Mutations in an antibody Fv against a FeoA-like domain

The binder covers a surface of the ferrous iron transporter FeoA-like domain-containing protein from Bacillota that combines partly hydrophobic strands, a proline-containing loop and a basic patch extending onto a helix. In the starting antibody Fv, the heavy chain lies over the strands and loop, and the light chain faces the basic patch.

Target sequence: MKASEMREGQRAIIQHIEMSKTDKKRLFYLGIYEGGVLTMLQKAPMKDPILYFAQGNQLILRKKDAQNIQVEVI

Starting design: VH: QVQLQESGPGLVKPSETLSLTCTVSGFSVSDYLGHWVRQAPGKGLEWLGVIFPKGITSYNTPFTSRLTISVDTSKNQFSLKLSSVTAADTAVYYCARADETYLDHWGQGTLVTVSS VL: EIVLTQSPDFQSVTPKEKVTITCRASQSVSDDLHWYQQKPDQSPKLLIKHATTLESGIPSRFSGSGSGTDFTLTINSLEAEDAATYYCQQSLELSFTFGQGTKLEIK

This is the structural model for those sequences.
Amino acid sequence: MKASEMREGQRAIIQHIEMSKTDKKRLFYLGIYEGGVLTMLQKAPMKDPILYFAQGNQLILRKKDAQNIQVEVI
Amino acid sequence: QVQLQESGPGLVKPSETLSLTCTVSGFSVSDYLGHWVRQAPGKGLEWLGVIFPKGITSYNTPFTSRLTISVDTSKNQFSLKLSSVTAADTAVYYCARADETYLDHWGQGTLVTVSS
Amino acid sequence: EIVLTQSPDFQSVTPKEKVTITCRASQSVSDDLHWYQQKPDQSPKLLIKHATTLESGIPSRFSGSGSGTDFTLTINSLEAEDAATYYCQQSLELSFTFGQGTKLEIK
């Protein structure tokens, strides 16, 4: 399942990130990496951006980026 | 018809708490993101933080220890508290709304002066 | 933190001229860049969202272009009412940031 398809309060393990090397590096500094835990908190009214929690921090991803993150809900 | 209006004391003493309220009409605070932005005299815009429709907040990094944003859905308001203010916190404070990433409506702004 | 650097800081312009303002991001922000106009003693007003999309009610003489790190706001035929300070803002990640502003004055 994609990170963009998570529902409020779901926790997931990040399986694969299909993005550029530069984008993966940016996500890593935000706490998003393969094997990390990702929690979906809320979506903006237009369903974009999406608020997540990872590694003790709140962050947003645009829907277009969240669609490139494969996750497994736990 | 969409309107946002900032209100609160225009003068705050150093070390005290700056407290502002954004009263909105033409939409519900439960359906939009609420943002706070400030502008020091003669300076540019500085983003302070956001509150999501169900009350989760995110703050600009320098303010995380001093800033609280809250929402009162029964009054259709969202609010800002900034503690331990100094002269550097003197600014025009704006509230604004979003349904996505951009701030599509802004309040008129209210000047808050931090002075002894 | 994503830093947005606008150029120029100030420009004195003649009515009916074409004006361009640039915004450069310290790292790619994709199309997550928006433009605002702030007239003297007024609040900011959204002009352009997602780099290129004109906000409803904004005159067609305003346009935006770019993606990634380099963005441009264009006023094709400047009018006197366009004298204002213009800001870019990124929304790729929190904290949101604004450029330092570009002030346009009429000659």

All structures and binding outcomes described here come from computation, and none has been measured. Numbering runs sequentially along each chain and follows no antibody scheme. Each round mutates the reference, meaning the best design so far, which is initially the starting design.

1. If we introduce light-chain Leu92Phe, the prediction is looser binding. Both side chains at this CDR-L3 position rest against target Arg26, so the ring finds no new partner. Light-chain Gln27 gains a hydrogen bond to that arginine, but heavy-chain Asp99 loses its backbone hydrogen bond with target Met46. The added bulk may disturb this pose for little return. The reference is unchanged.

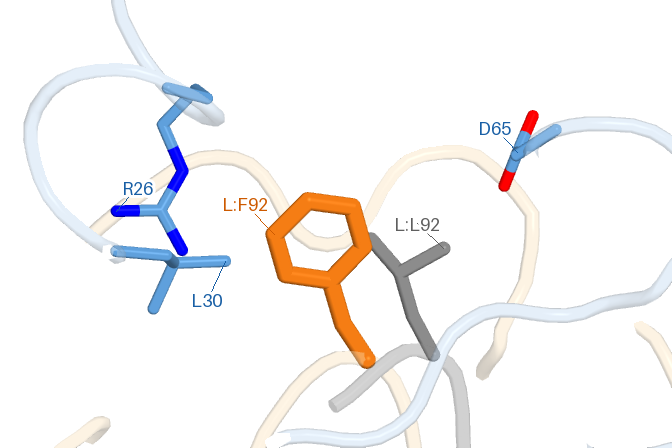
Light-chain Leu92Phe near target Arg26, Leu30 and Asp65, with the old side chain gray, the new one orange and target residues blue. These views use one predicted model apiece and draw its polar contacts as dashes; the description keeps to bonds found in a majority of the models.

2. Carrying light-chain Asp32Glu, the modelled complex is probably less stable than the reference. The CDR-L1 aspartate forms salt bridges with target Arg62 and Lys64, whereas glutamate keeps only the arginine. Because the charge is conserved, the longer side chain may simply fit this site less well. Aspartate is retained.

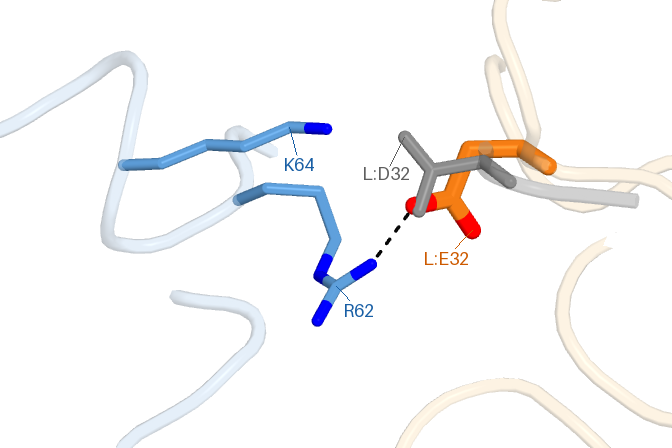
Light-chain Asp32Glu beside target Arg62 and Lys64.

3. Engineered into the reference, the light-chain Glu93Phe mutation is predicted to loosen binding greatly. This CDR-L3 residue trades a salt bridge with target Arg26 for packing against target Asp23, Arg26, Leu27 and Leu61 and a backbone hydrogen bond with target Ile60. Light-chain Asp32 now approaches the like-charged target Asp65. The new packing apparently cannot offset the poorer electrostatics, and the mutation is dropped.

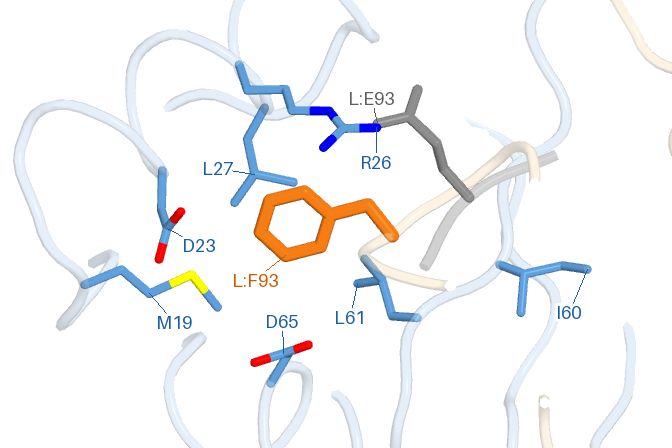
Light-chain Glu93Phe among target Asp23, Arg26, Leu27, Ile60 and Leu61.

4. Light-chain Ser28Asp appears to improve predicted binding. The CDR-L1 serine has no stable target contact, while aspartate lies against target Arg26 and forms a salt bridge with it. Heavy-chain Thr57 and Ser58 gain hydrogen bonds to target Gln58, although heavy-chain Asp99 leaves target Met46. The new charge pair on the target helix is the likely source of the gain. This variant becomes the reference.

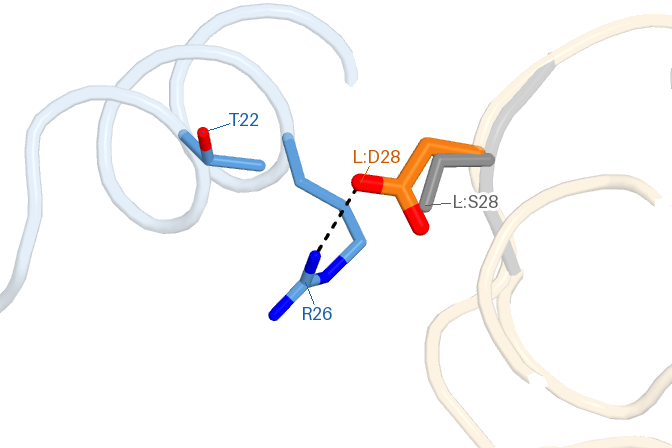
Light-chain Ser28Asp with target Thr22 and Arg26, the old binder superposed on the new pose.

5. If we introduce heavy-chain Tyr32Trp and Ile56Asn with light-chain Glu93Met, the computed binding is far looser. Either ring at heavy-chain position 32 only grazes target Pro45. Heavy-chain Asn56 stays against target Leu41 and Leu51 and hydrogen-bonds to target Gln42. Light-chain Glu93, which in this reference hydrogen-bonds to target Tyr29, gives way to a methionine against target Arg26, Leu27 and Asp65, and the binder shifts. The lost glutamate recalls round 3, but the effects cannot be separated. None is kept.

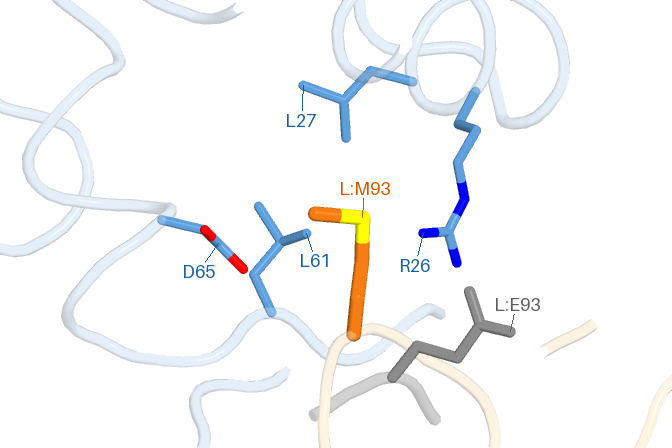
Light-chain Glu93Met with target Arg26, Leu27, Leu61 and Asp65, the old binder superposed on the new pose.

6. Carrying heavy-chain Phe52Trp and Leu103Phe with light-chain Leu92Phe, the complex is predicted to be more stable than the reference. In CDR-H2, tryptophan keeps the contacts with target Gln42, Lys43, Ala44 and Leu51 and extends to target Pro49 and Ile60. Heavy-chain position 103 has no persistent target contact before or after. Light-chain Phe92, unfavorable alone in round 1, now reaches target Leu30 as well as Arg26. Broader hydrophobic coverage plausibly helps, though no single mutation can be credited. All three are carried forward.

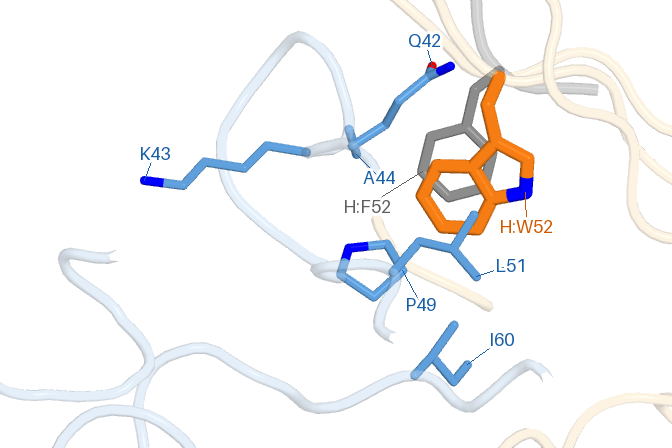
Heavy-chain Phe52Trp with target Gln42, Lys43, Ala44, Pro49, Leu51 and Ile60.

7. Engineered into the reference, heavy-chain Pro53Leu and Gly55Ser with light-chain Asp32Trp greatly loosen modelled binding. Heavy-chain Leu53 still touches target Pro45 and gains a backbone hydrogen bond to target Gln42, while heavy-chain Lys54 loses its own. Heavy-chain position 55 loses a marginal contact with that glutamine. Light-chain Trp32 lies against target Asp48, Pro49 and Arg62 but forfeits the salt bridge to the arginine. Either the lost charge or a reshaped CDR-H2 could be responsible. The reference stands.

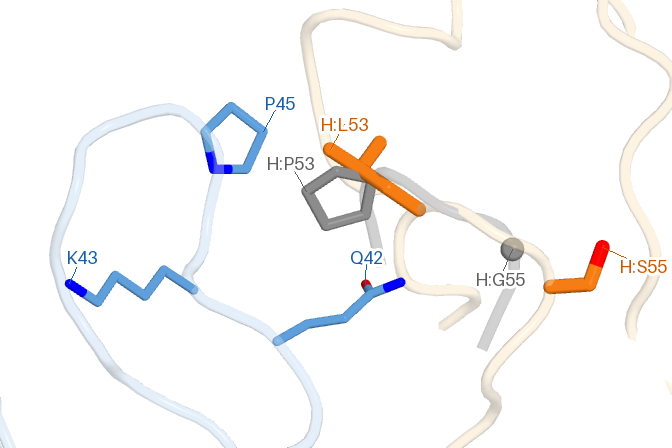
Heavy-chain Pro53Leu and Gly55Ser near target Gln42, Lys43 and Pro45.

8. Heavy-chain Asp31Val, Trp52Val and Pro53Asp together appear to impair predicted binding severely. In the reference, heavy-chain Asp31 skims target Pro45 and Met46, heavy-chain Pro53 rests on target Pro45, and heavy-chain Trp52 spans the strands and loop. The variant cannot be placed reliably, so its contacts are unknown. Loss of the large ring is one plausible cause. The set is discarded.

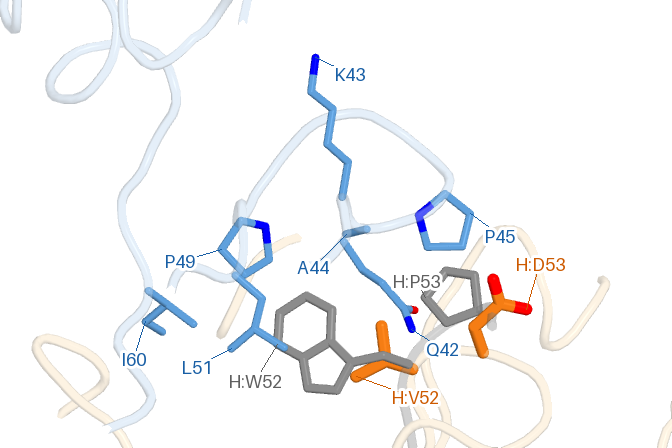
Heavy-chain Trp52Val and Pro53Asp overlaid on the earlier pose, with target Gln42, Ala44, Pro45 and Leu51.

9. If we introduce heavy-chain Trp52Leu alone, far looser binding is expected. Again the model yields no dependable binding geometry. Leucine remains hydrophobic, so the position probably needs a broad aromatic face to cover the surface around target Gln42, Ala44 and Leu51. Tryptophan stays.

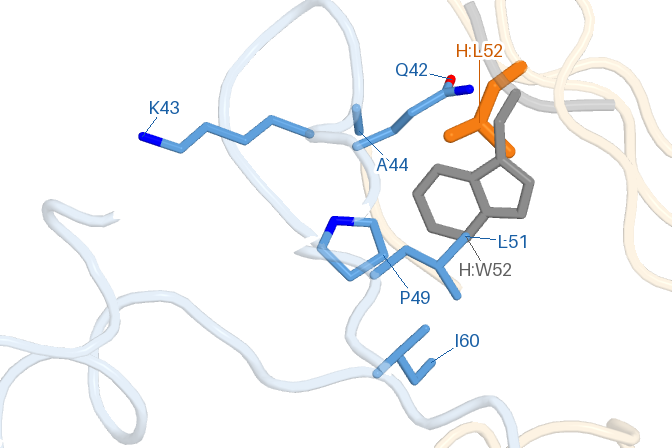
Heavy-chain Trp52Leu overlaid on the earlier pose, with target Gln42, Ala44, Pro49, Leu51 and Ile60.

10. Carrying light-chain Glu93Phe, now in the updated background, the modelled complex is much less stable than the reference. The hydrogen bond and packing with target Tyr29 disappear as the ring settles against target Arg26, Leu27, Leu30 and Leu61. The binder moves, and light-chain Asp32 again nears target Asp65. As in round 3, burying the ring seems to cost more useful polar interactions. Glutamate is retained.

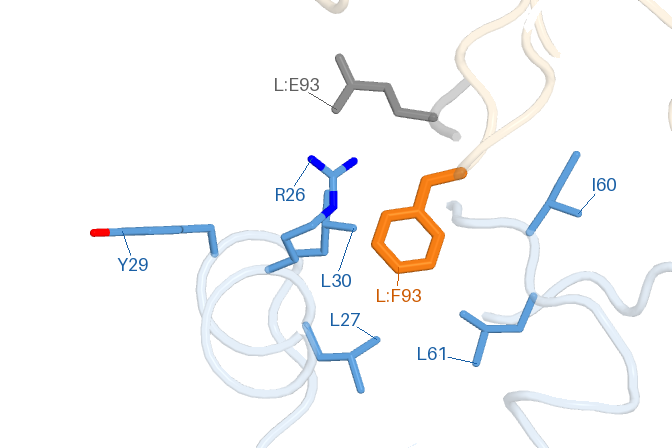
Light-chain Glu93Phe with target Arg26, Leu27, Tyr29, Leu30 and Leu61.

11. Engineered into the reference, heavy-chain Lys54Asn with light-chain Gln27Met and Phe92Trp roughly preserves predicted binding. Heavy-chain Asn54 replaces a salt bridge to target Glu8 with a hydrogen bond, and touches target Gln42 without the former backbone bond. Light-chain Met27 lies against target Tyr29 as glutamine does. Light-chain Trp92 adds target Leu27 to Arg26 and Leu30, while heavy-chain Trp52 and Ile56 lose some packing. Gains and losses may cancel, and the reference is unchanged.

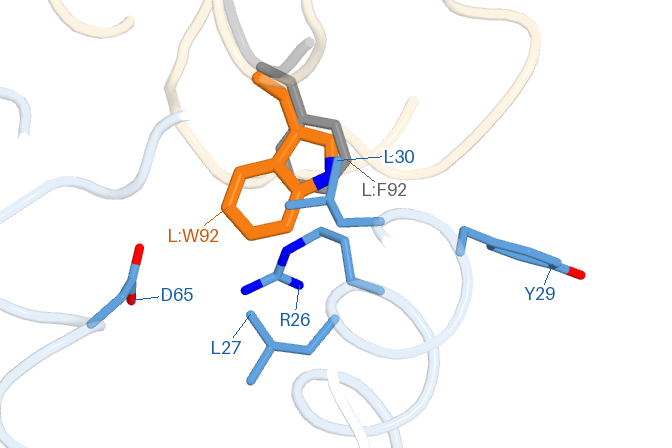
Light-chain Phe92Trp near target Arg26, Leu27, Tyr29 and Leu30.

12. Heavy-chain Gly34Val appears to improve computed binding. Neither residue at this CDR-H1 position makes lasting contact with the target, and the only interface change is that heavy-chain Ile56 leaves target Leu51. The contacts do not explain the gain, although valine might stiffen the loop or fill space within the antibody. This variant becomes the reference.

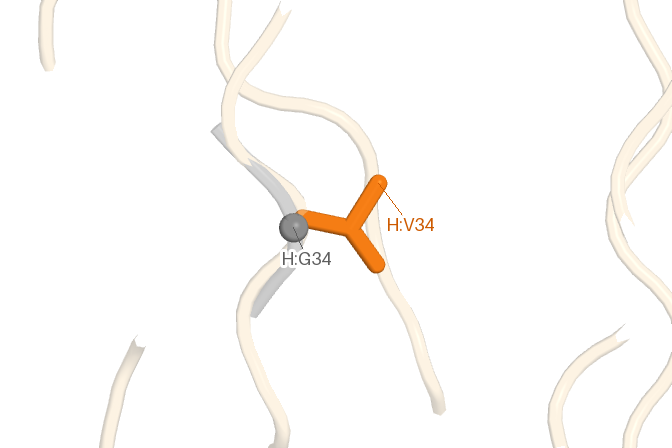
Heavy-chain Gly34Val, with no target residue near enough to be drawn.

13. If we introduce heavy-chain Glu100Tyr, the prediction is much looser binding. The CDR-H3 glutamate sits near the like-charged target Asp48, and tyrosine removes that apparent repulsion while contacting target Asp48, Pro49 and Arg62. These local changes look favorable and do not account for the result. Elsewhere, light-chain Glu93 loses its hydrogen bond to target Tyr29, which may contribute. The mutation is dropped.

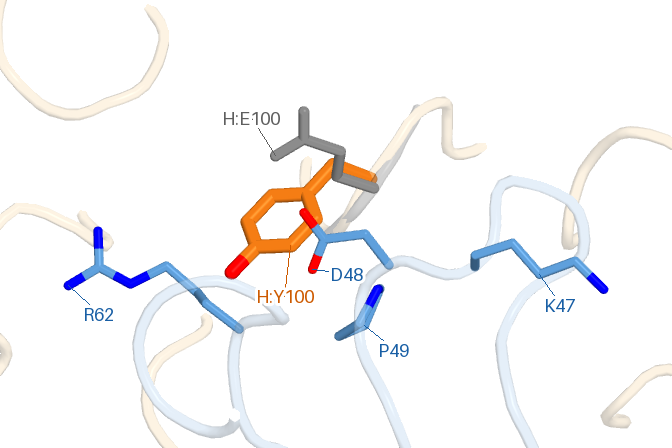
Heavy-chain Glu100Tyr beside target Lys47, Asp48, Pro49 and Arg62.

14. Carrying heavy-chain Tyr32Asn and Ile56Leu with light-chain Phe92Val, the complex is computed to be less stable than the reference. Heavy-chain position 32 still brushes target Pro45, and heavy-chain position 56 still meets target Leu41 and Gln42. Light-chain Val92, however, scarcely reaches target Arg26 and Leu30, and light-chain Asp28 loses its salt bridge. This suggests that valine is too small, although its effect is not isolated. None is carried forward.

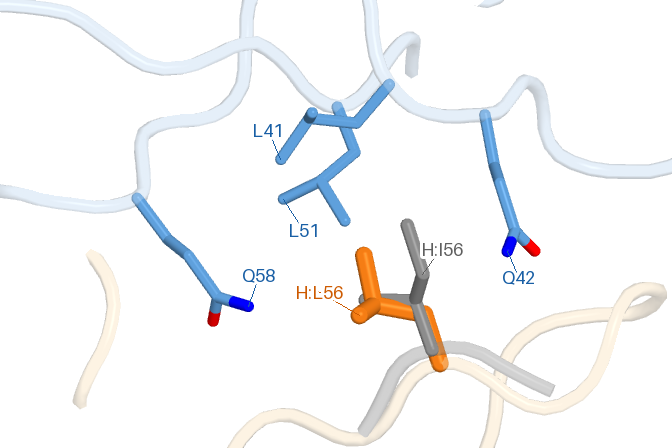
Heavy-chain Ile56Leu with target Leu41, Gln42, Leu51 and Gln58.

15. Engineered into the reference, heavy-chain Gly55Thr with light-chain Glu93Ile and Leu94Tyr is predicted to loosen binding sharply. Heavy-chain position 55 remains at the fringe of target Gln42. Light-chain Ile93 contacts target Leu30 in place of the hydrogen-bonded Tyr29, and light-chain Tyr94 loses the close fit of leucine against target Ile60. Light-chain Asp28 and Asp32 approach target Asp23 and Asp65, respectively. These repulsions and lost contacts may outweigh a new salt bridge between heavy-chain Glu100 and target Arg62. The reference stands.

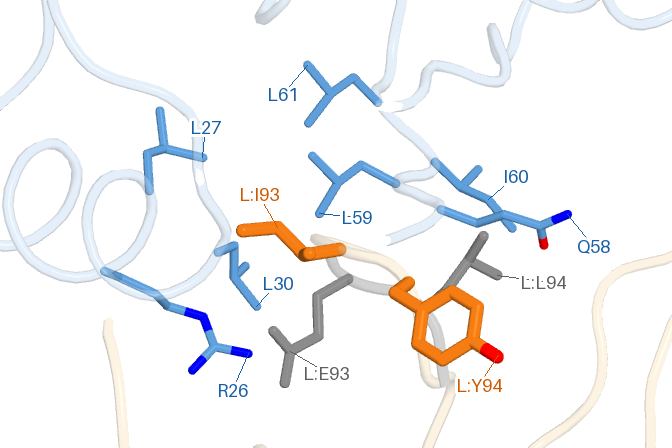
Light-chain Glu93Ile and Leu94Tyr with target Leu30, Gln58, Leu59 and Ile60, the old binder superposed on the new pose.

16. Heavy-chain Trp52Arg with light-chain Asp28Trp and Phe92Lys appears to impair modelled binding severely. No trustworthy arrangement of the complex emerges. The mutations remove the ring covering the target strands, the acid paired with target Arg26 and the ring against target Leu30. They also add positive charge near target Lys43 and Arg26. Any of these changes could contribute, and all are discarded.

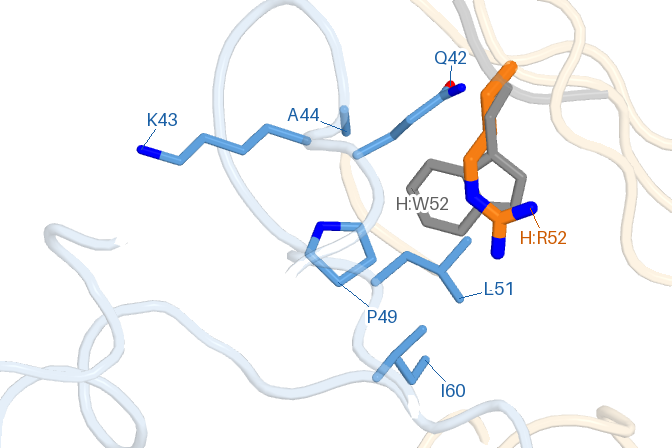
Heavy-chain Trp52Arg overlaid on the earlier pose, with target Gln42, Lys43, Ala44, Leu51 and Ile60.

17. If we introduce light-chain Asp28Ser, restoring the starting residue, looser binding is predicted. Serine still touches target Arg26 and makes a backbone hydrogen bond to it, but the salt bridge is gone. Light-chain Gln27 also switches from target Tyr29 to Arg26. Together with round 4, this suggests that the negative charge matters more than contact alone. Aspartate is retained.

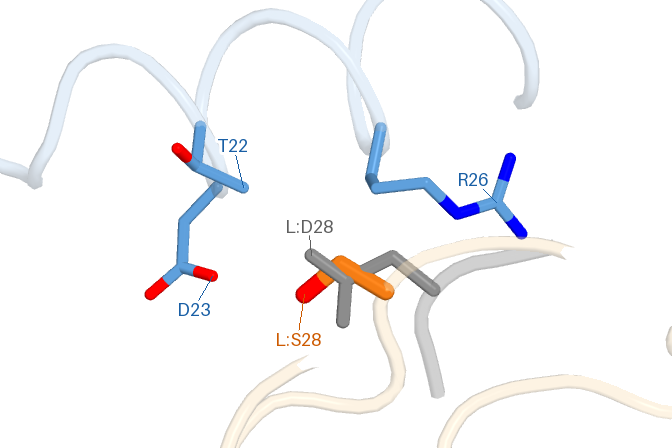
Light-chain Asp28Ser near target Thr22, Asp23 and Arg26.

The best design overall is the reference from round 12, which is predicted to bind far better than the starting design and has a confidently modelled interface. It carries heavy-chain Gly34Val, Phe52Trp and Leu103Phe, and light-chain Ser28Asp and Leu92Phe.

Final design: VH: QVQLQESGPGLVKPSETLSLTCTVSGFSVSDYLVHWVRQAPGKGLEWLGVIWPKGITSYNTPFTSRLTISVDTSKNQFSLKLSSVTAADTAVYYCARADETYFDHWGQGTLVTVSS VL: EIVLTQSPDFQSVTPKEKVTITCRASQDVSDDLHWYQQKPDQSPKLLIKHATTLESGIPSRFSGSGSGTDFTLTINSLEAEDAATYYCQQSFELSFTFGQGTKLEIK

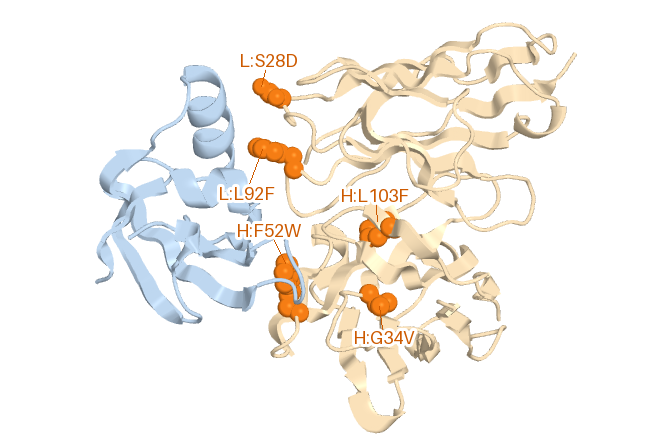
The whole final complex, with the target pale blue, the binder pale orange and side chains that differ from the start as orange spheres.

Against this target, the predictions favor an aromatic anchor on the strands and acidic residues along the helix and basic patch. Heavy-chain position 52 suits a large ring, with tryptophan covering target Gln42, Lys43, Ala44, Leu51 and Ile60. Compact hydrophobic residues support it, including heavy-chain Pro53 on target Pro45 and light-chain Leu94 on target Ile60. Valine is favored over glycine at heavy-chain position 34 despite lacking a stable target contact.

The favored acids are light-chain Asp28 for target Arg26, light-chain Asp32 for target Arg62, alongside the untested light-chain Asp31, and light-chain Glu93 for target Tyr29. Light-chain position 92 accommodates an aromatic ring that reaches target Leu30, although any benefit depends on context. The predictions argue against aliphatic replacements at heavy-chain position 52, hydrophobic residues at light-chain position 93 and tyrosine at heavy-chain position 100. More generally, they disfavor giving up these acidic side chains in exchange for extra packing.